The target was a bacterial cyclophilin TM1367-like domain-containing protein. Its site combined an aromatic patch, a proline-containing loop and strands bearing serines and arginines. The binder was an antibody Fv, numbered sequentially along each chain. All structures and binding outcomes were computational estimates, and none was measured.

Target sequence: MKTITMTTGAQTFEIELYDNPSAKALRQALPMDLSMSRWGGEYYGSISRRIPVHSEMTSWFKEGEVALWPDGNAFCIFFGPTPVSTDSRPKMASPGVPLGRIVRGSLEDLDAMGGSIRLTLT

Starting design: VH: QVQLQQWGAGLLKPSETLSLTCGVYGEPFRLYKWSWVRQPPGKRLEWIGEIDYSGRTSYHPSLKSRVTISLDMSKNQFSLNLTSVTAADTAVYFCARIGPFFGQRMDPWGQGTLVTVSS VL: DIQMTQSPSFVSASVGDRVTITCRASQGIDDLLAWYQQKPGKAPKLVIYAASRLQSGVPSRFSGSGSGTEFTLTISSLQPEDFATYYCQHNFEGSSFGQGTKLEIK

The predicted pose of the binder on its target:
């Protein structure tokens, strides 16, 4: 099973990781605590350990997807359009690696959170 | 090249409302957050609050009941209203752009406006 | 609220000296810290962001380090234009500034 747990405050989310080298490297670096900043329909936070980029990249994501942003070595969570989106789809500021999707937990609860959150991935 | 210019009245009486506007020139307004910071004479910088393109605000807890930051996307402007001023609100007020990545950082800043609250 | 404490409050130094200024956060803020230079009557100018990244156009004699709760700004060889007040700032949950460090010519 390739599911990881994300917790922030009282909220718990389950993320199903994709089968790619970057997602595997993320899982192997767990557990980790991340300080996340909001950017529209996205939270992002720098990962202290380098996560290698070995997979195809894209700029467009789906609500509920999580991704690696290589330019910042950052973990990203998408739950709506970002400032660079040209339609309702989340768009990353520059190409990134899809890592997985949220399969349990409320995206509306993410959207209701403030400008900064702390989370733990386990 | 981004430039921030600010304007508004600099002399107020107690109980009046402080109102300042910051105009943003040369860059898309949407990508950043926008902030007001003040500095009482001889004192440290004090963050007042910030606003993003969607109108989401965050304010310093000590000012939250008196402060409103708003934006006008069509004019690339954002404003500060601080109600019920007292002499303690005398300060130089700055607007600033907050960059979204690599740690949130303030660059550039407006030129500053001295606001004096007289007795 | 995250409180920022700078030390020292004043530095008296000569051109060519190495100067180090320390900033401490009351809680862990990862690398979410910036350093600003402010001269009298002017707006602050960004020097360092993300604890250690040099802002474009800032001389390489400036460097920053630290993460978590303790951070430093170092000027490796002080120049006449470096005499100013320096502020650290966190940007995680809201924002706050240190009380400042005034760097004066000896």

Trial 1 made heavy-chain Tyr53→Asn with light-chain Leu32→Thr + Phe92→Ile. Tyr53 had packed against target Pro83, Leu32 had grazed Ser35, and Phe92 had covered Ser35, Ser116, Ile117 and Arg118. The predicted outcome for target engagement was a large loss. No reliable pose emerged, possibly because two rings that supplied packing surface were removed together.

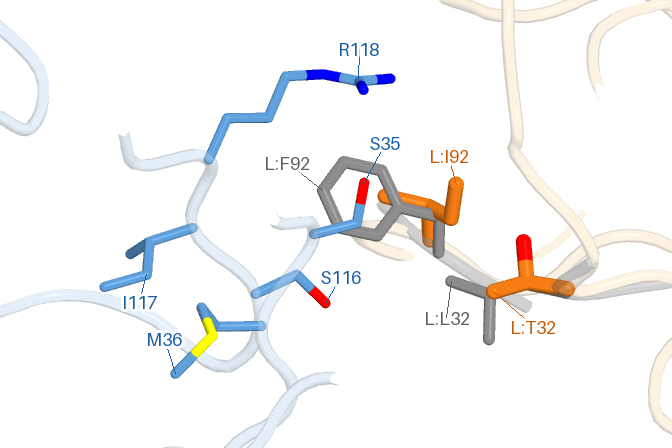
Light-chain Phe92→Ile + Leu32→Thr overlaid on the earlier pose near target Ser35 and Arg118, with old side chains gray, new ones orange and target residues blue. Here and below, any dashes link polar atoms that lie close in one sampled model; some don't hold up in repeat predictions, and the text doesn't count them.

Trial 2 made heavy-chain Leu31→Phe + Tyr53→Phe + Phe101→Tyr. Leu31 and Tyr53 had contacted target Pro83, Leu31 also hydrogen-bonding through its backbone to Trp39, while Phe101 had rested against Trp39, Tyr44, Trp69 and Ala93. The mutant looked like a long step backward in the modelling. Its placement was uncertain; the bulkier residue 31 may have crowded the site.

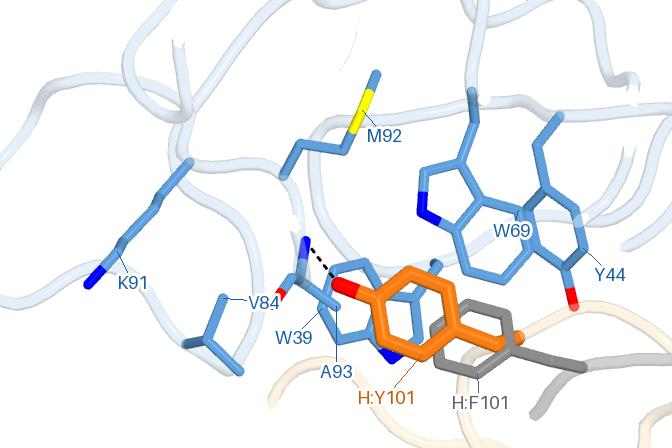
Heavy-chain Phe101→Tyr among target Trp39, Tyr44, Trp69 and Ala93.

Trial 3 made heavy-chain Tyr53→Trp + Gln104→Asp with light-chain Gly28→Ala. Tyr53 had lain against target Pro83, Gln104 had hydrogen-bonded to Ser37, and the Gly28 backbone to Arg118. The variant was a worse predicted binder than the current lead, still the starting design. Trp53 and Ala28 preserved their contacts, but Asp104 lost Ser37 and heavy-chain Phe102 left target Asp71. Aspartate, shorter than glutamine and lacking its amide donor, was a plausible cause.

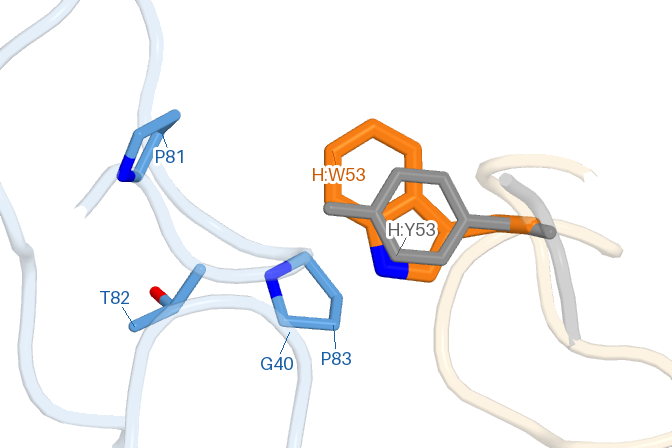
Heavy-chain Tyr53→Trp beside target Pro81, Thr82 and Pro83.

Trial 4 made heavy-chain Ser58→Asn + Gly99→Val with light-chain Leu32→Ile. Only Leu32 had touched the target, lightly, at Ser35. With these replacements, predicted binding went up, and the variant became the current lead. Ile32 brushed Ser35 and Ser37, while Asn58 and Val99 made no stable contact. The backbone hydrogen bond to target Tyr44 passed from heavy-chain Pro100 to Phe101, and light-chain Gln27 gained one to Arg118. Valine, less flexible than glycine, may have steadied CDR-H3, although its effect was not isolated.

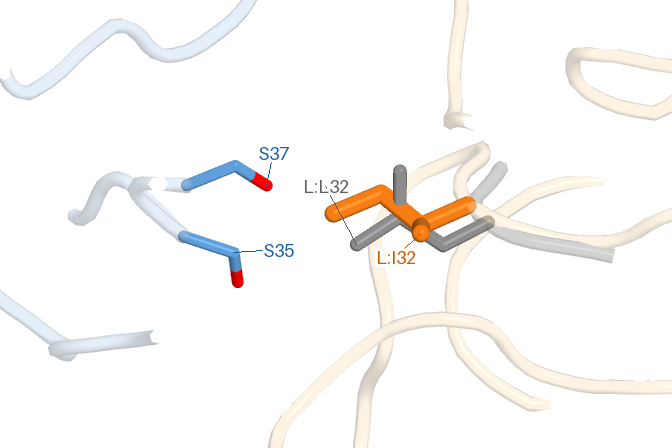
Light-chain Leu32→Ile beside target Ser35 and Ser37.

Trial 5 made heavy-chain Tyr53→Phe + Arg56→Gln with light-chain Glu93→Asp. Tyr53 had contacted target Pro83, and Arg56 had packed against Arg38 despite their like charges. Glu93 had formed a salt bridge with Arg118 and a backbone hydrogen bond to Ser116. The variant was expected to bind far less avidly than the current lead. It had no dependable pose, so any relief of charge repulsion apparently failed to offset the other changes.

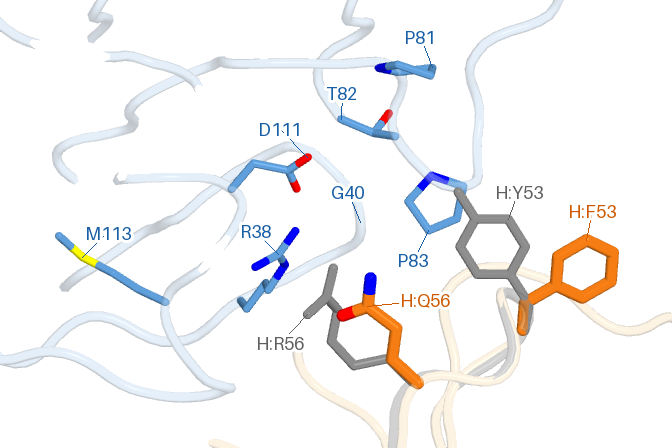
Heavy-chain Tyr53→Phe + Arg56→Gln overlaid on the earlier pose near target Arg38 and Pro83.

Trial 6 made heavy-chain Leu31→Val with light-chain Gly28→Asp + Asp30→Tyr. Leu31 had engaged target Trp39 and Pro83, the Gly28 backbone had bonded to Arg118, and Asp30 had hydrogen-bonded to Ser35. The computed outcome was a heavy loss. The complex was poorly defined; valine may have fallen short of Pro83, or the larger residues may have distorted CDR-L1.

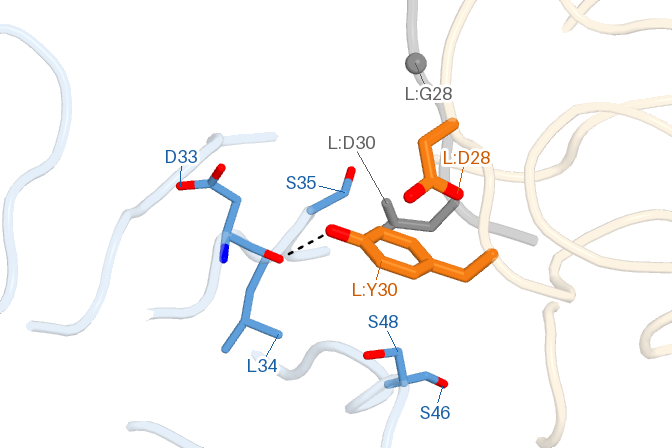
Light-chain Asp30→Tyr + Gly28→Asp near target Asp33, Leu34 and Ser35.

Trial 7 made heavy-chain Tyr53→Val + Phe102→Ser with light-chain Phe92→Thr. The original rings had covered, respectively, target Pro83, the Trp69, Asp71 and Gly72 patch, and the strands around Ser35 and Ile117. In the model, the mutant looked like a major setback. No trustworthy pose remained, probably because small side chains could not replace so much aromatic surface.

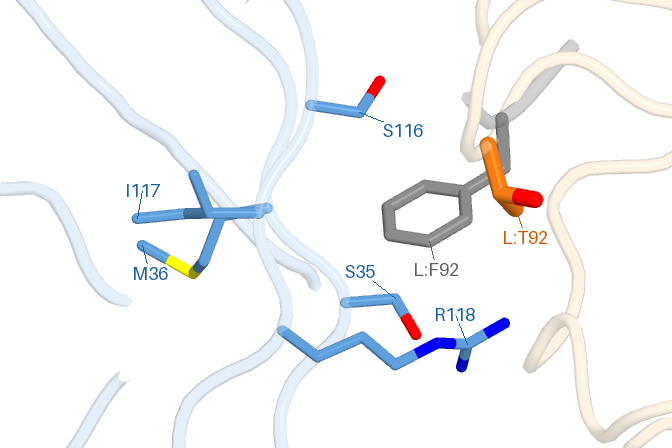
Light-chain Phe92→Thr overlaid on the earlier pose near target Ser35, Ile117 and Arg118.

Trial 8 made heavy-chain Pro100→Arg with light-chain Gly28→Asn + Asp31→Ser. Pro100 had packed against target Trp39, the Gly28 backbone had bonded to Arg118, and Asp31 had skimmed Ser46. The variant was a much worse predicted binder than the current lead. Its position was unresolved, and losing both proline's rigidity and glycine's backbone freedom may have reshaped two contact loops.

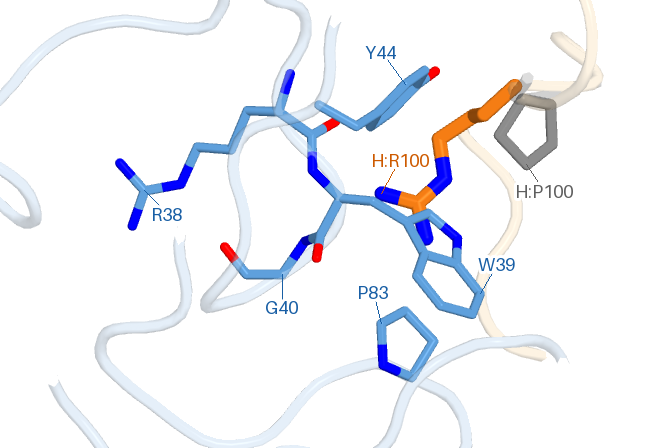
Heavy-chain Pro100→Arg overlaid on the earlier pose near target Arg38, Trp39 and Tyr44.

Trial 9 made heavy-chain Phe101→Glu with light-chain Gly28→Asp + Phe92→His. Phe101 had occupied the target's aromatic patch, Gly28 had bonded to Arg118, and Phe92 had covered the strands. With these replacements, computed binding fell sharply. No credible pose was found, consistent with the cost of burying a carboxylate among aromatic rings.

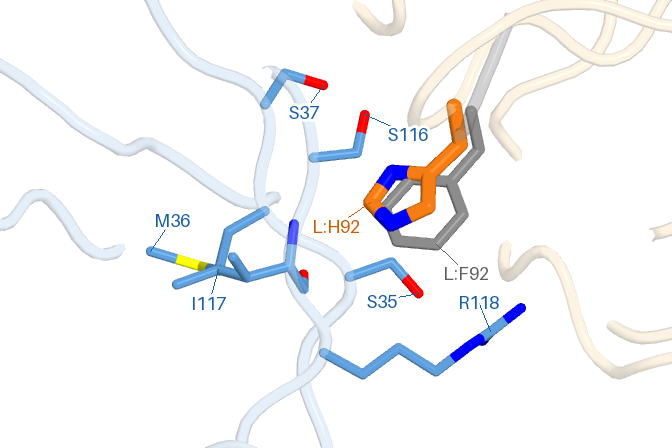
Light-chain Phe92→His overlaid on the earlier pose near target Ser35, Ile117 and Arg118.

Trial 10 made heavy-chain Arg30→Val + Phe101→Gln with light-chain Phe92→Gln. Arg30 had hydrogen-bonded to the target Pro83 backbone, and the phenylalanines had packed around Trp39 and Ile117, respectively. The variant was expected to bind much more weakly than the current lead. Its placement was unreliable: valine had no side-chain donor, and flexible amides were probably poor substitutes for flat, nonpolar rings.

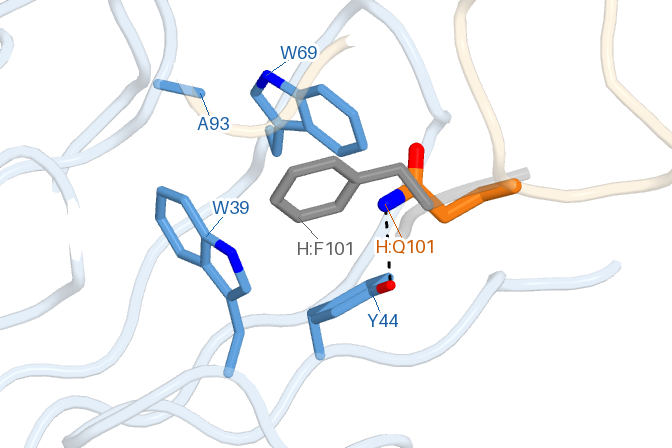
Heavy-chain Phe101→Gln among target Trp39, Tyr44, Trp69 and Ala93.

Trial 11 made heavy-chain Phe101→Pro + Phe102→Leu with light-chain Ile32→Arg. Both phenylalanines had contacted target Trp69, Phe101 also bonding through its backbone to Tyr44, while Ile32 had brushed Ser35 and Ser37. The predicted outcome was a steep loss. The model settled on no clear pose, suggesting that hydrophobicity alone was insufficient, though proline's backbone constraint or the new arginine could also have contributed.

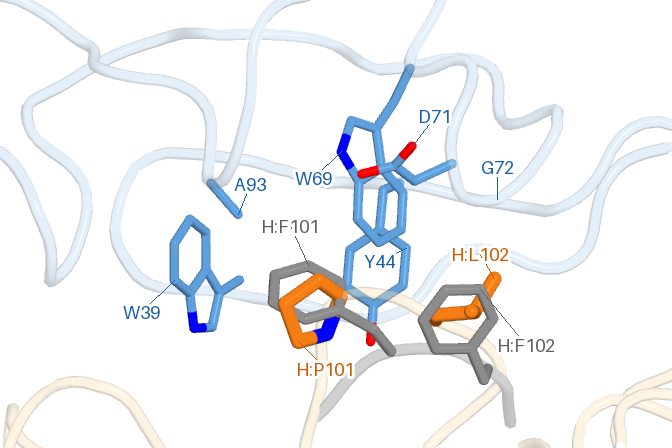
Heavy-chain Phe101→Pro + Phe102→Leu near target Trp39, Tyr44, Trp69 and Asp71.

Trial 12 made heavy-chain Tyr53→Phe + Phe101→Tyr + Gln104→Asn. The old residues had contacted target Pro83, the aromatic patch and Ser37, respectively. The mutant looked about even in the prediction, and the current lead was retained. Phe53 kept Pro83. Tyr101 kept the aromatic contacts and the Tyr44 bond, lost Ala93 and hydrogen-bonded to Glu42, while Asn104 bonded to Ser37 and Tyr44. Light-chain Glu93 gained packing against Ser116, but heavy-chain Arg56 lost its packing against Arg38. Conserving the rings and amide apparently sufficed, which cast suspicion on Leu31→Phe in trial 2, although the backgrounds differed.

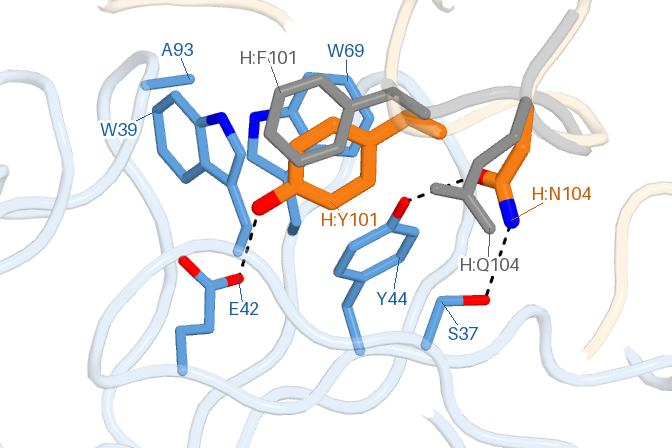
Heavy-chain Phe101→Tyr + Gln104→Asn near target Ser37, Glu42 and Tyr44.

Trial 13 made heavy-chain Pro100→Thr with light-chain Gly28→Asn + Glu93→Asp. Pro100 had rested on target Trp39, Gly28 and Glu93 had both engaged Arg118, and the Glu93 backbone had bonded to Ser116. The variant was a far poorer predicted binder than the current lead. Its pose was indeterminate. As in trial 8, the proline and glycine changed together, so their effects could not be separated.

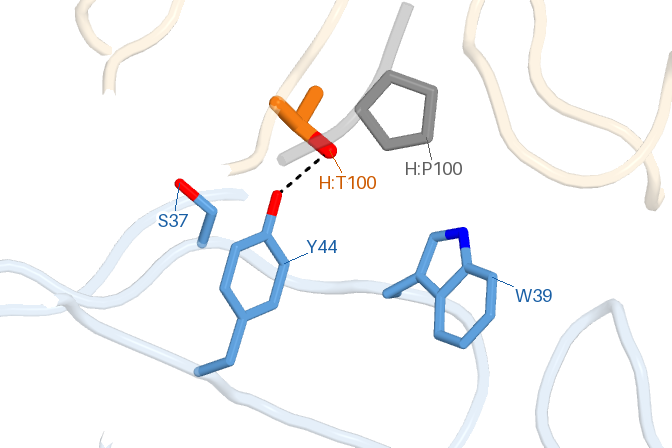
Heavy-chain Pro100→Thr near target Ser37, Trp39 and Tyr44.

Trial 14 made heavy-chain Phe29→Met with light-chain Asp30→Ser + Glu93→Leu. Phe29 had made no stable target contact, Asp30 had hydrogen-bonded to Ser35, and Glu93 had bonded to Ser116 and paired with Arg118. With these replacements, predicted binding rose, and the variant became the current lead. Met29 stayed off the target and Ser30 only grazed Ser35, while Leu93 kept the backbone bond to Ser116 and added packing against it. That packing, and the removal of two carboxylates that are costly to desolvate, may have outweighed the lost polar contacts.

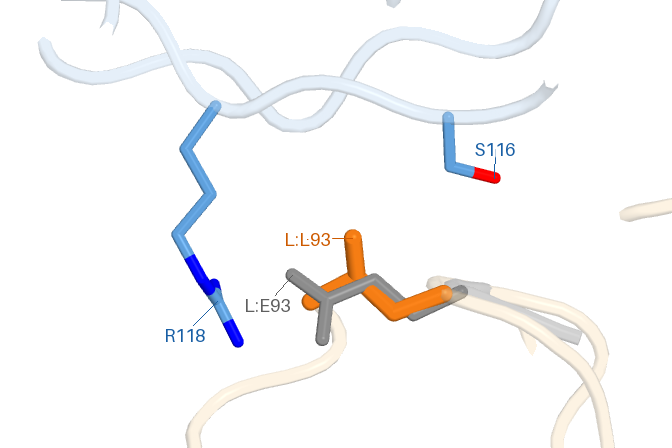
Light-chain Glu93→Leu beside target Ser116 and Arg118.

Trial 15 made light-chain Gly28→Thr + Ile32→Thr + Phe92→Met. Gly28 had bonded to target Arg118, Ile32 had brushed Ser35 and Ser37, and Phe92 had covered Ser35 and Ser116 through Arg118. The variant was expected to bind far less tightly than the current lead. No convincing pose emerged; methionine may have lacked the necessary flat surface, or the threonines may have disturbed CDR-L1.

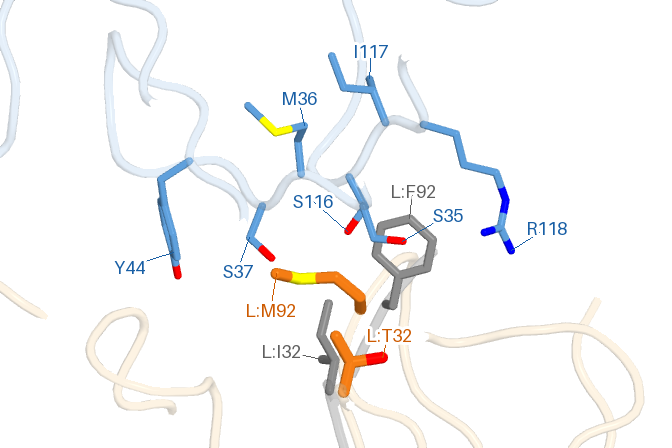
Light-chain Phe92→Met + Ile32→Thr overlaid on the earlier pose near target Ser35, Ser37 and Ile117.

Trial 16 made heavy-chain Pro28→Val + Arg30→Lys with light-chain Leu93→Gly. Pro28 had made no stable contact, Arg30 had hydrogen-bonded to the target Pro83 backbone, and Leu93 had packed against and bonded to Ser116. The computed outcome was a large loss. Val28 remained off the target, Lys30 packed against Pro83 without the hydrogen bond, and Gly93 kept only its backbone bond. These changes seemed too modest to explain the whole drop, and looser loops may have contributed.

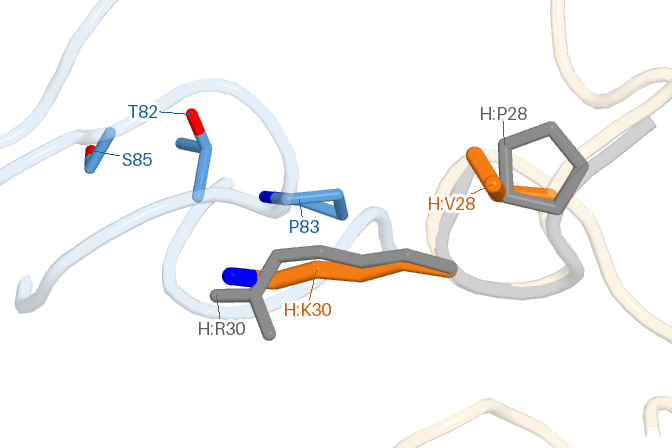
Heavy-chain Arg30→Lys + Pro28→Val near target Thr82, Pro83 and Ser85.

Trial 17 made heavy-chain Tyr53→Asn + Arg56→Asn with light-chain Asp31→Leu. Tyr53 and Arg56 had packed against target Pro83 and Arg38, respectively, and Asp31 had skimmed Ser46. The mutant looked like a substantial step backward in the prediction. It could not be placed reliably, perhaps because short amides left CDR-H2 with too little packing surface.

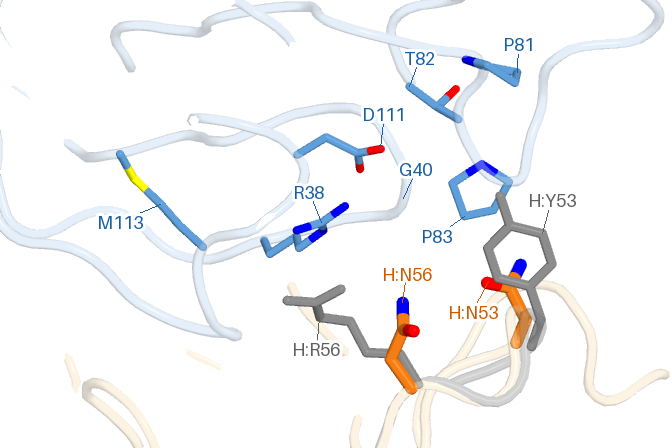
Heavy-chain Arg56→Asn + Tyr53→Asn overlaid on the earlier pose near target Arg38 and Pro83.

The best design came from trial 14 and carried heavy-chain Phe29→Met + Ser58→Asn + Gly99→Val with light-chain Asp30→Ser + Leu32→Ile + Glu93→Leu. It was predicted to bind far better than the starting design, with a confidently modelled interface.

Final design: VH: QVQLQQWGAGLLKPSETLSLTCGVYGEPMRLYKWSWVRQPPGKRLEWIGEIDYSGRTNYHPSLKSRVTISLDMSKNQFSLNLTSVTAADTAVYFCARIVPFFGQRMDPWGQGTLVTVSS VL: DIQMTQSPSFVSASVGDRVTITCRASQGISDILAWYQQKPGKAPKLVIYAASRLQSGVPSRFSGSGSGTEFTLTISSLQPEDFATYYCQHNFLGSSFGQGTKLEIK

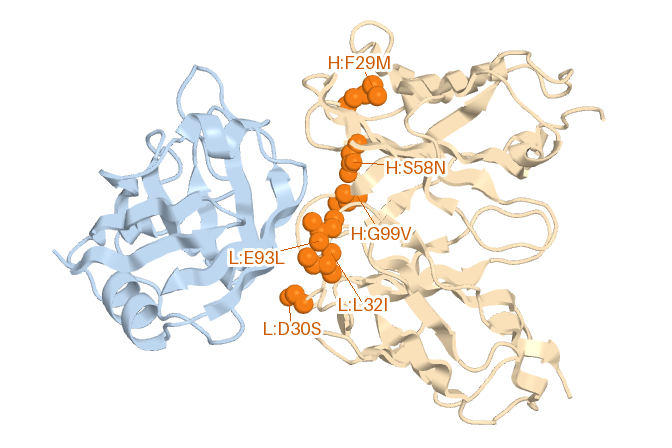
The final complex, with the target pale blue, the binder pale orange and side chains differing from the start as orange spheres.

Although no replacement was tested alone, the predictions favored an aromatic core. Heavy-chain Phe101 and Phe102 covered the target's Trp39, Tyr44 and Trp69 patch, heavy-chain Tyr53 met Pro83, and light-chain Phe92 spanned Ser35 and Ser116 through Arg118. Exchanging phenylalanine and tyrosine at heavy-chain 53 and 101 was tolerated in one combination.

Around that core, they favored heavy-chain Arg30 and Leu31 at target Pro83, Pro100 against Trp39, Arg56 beside Arg38 and an amide at position 104 for Ser37. On the light chain, they favored Gln27 and Gly28 bonding to target Arg118 and a leucine at position 93 against Ser116; neither the salt bridge to Arg118 nor the hydrogen bonds to Ser35 appeared necessary. Predicted gains came from changes at the edge of or behind the interface, and the changes to avoid were those that removed the core rings or replaced heavy-chain Pro100 or light-chain Gly28.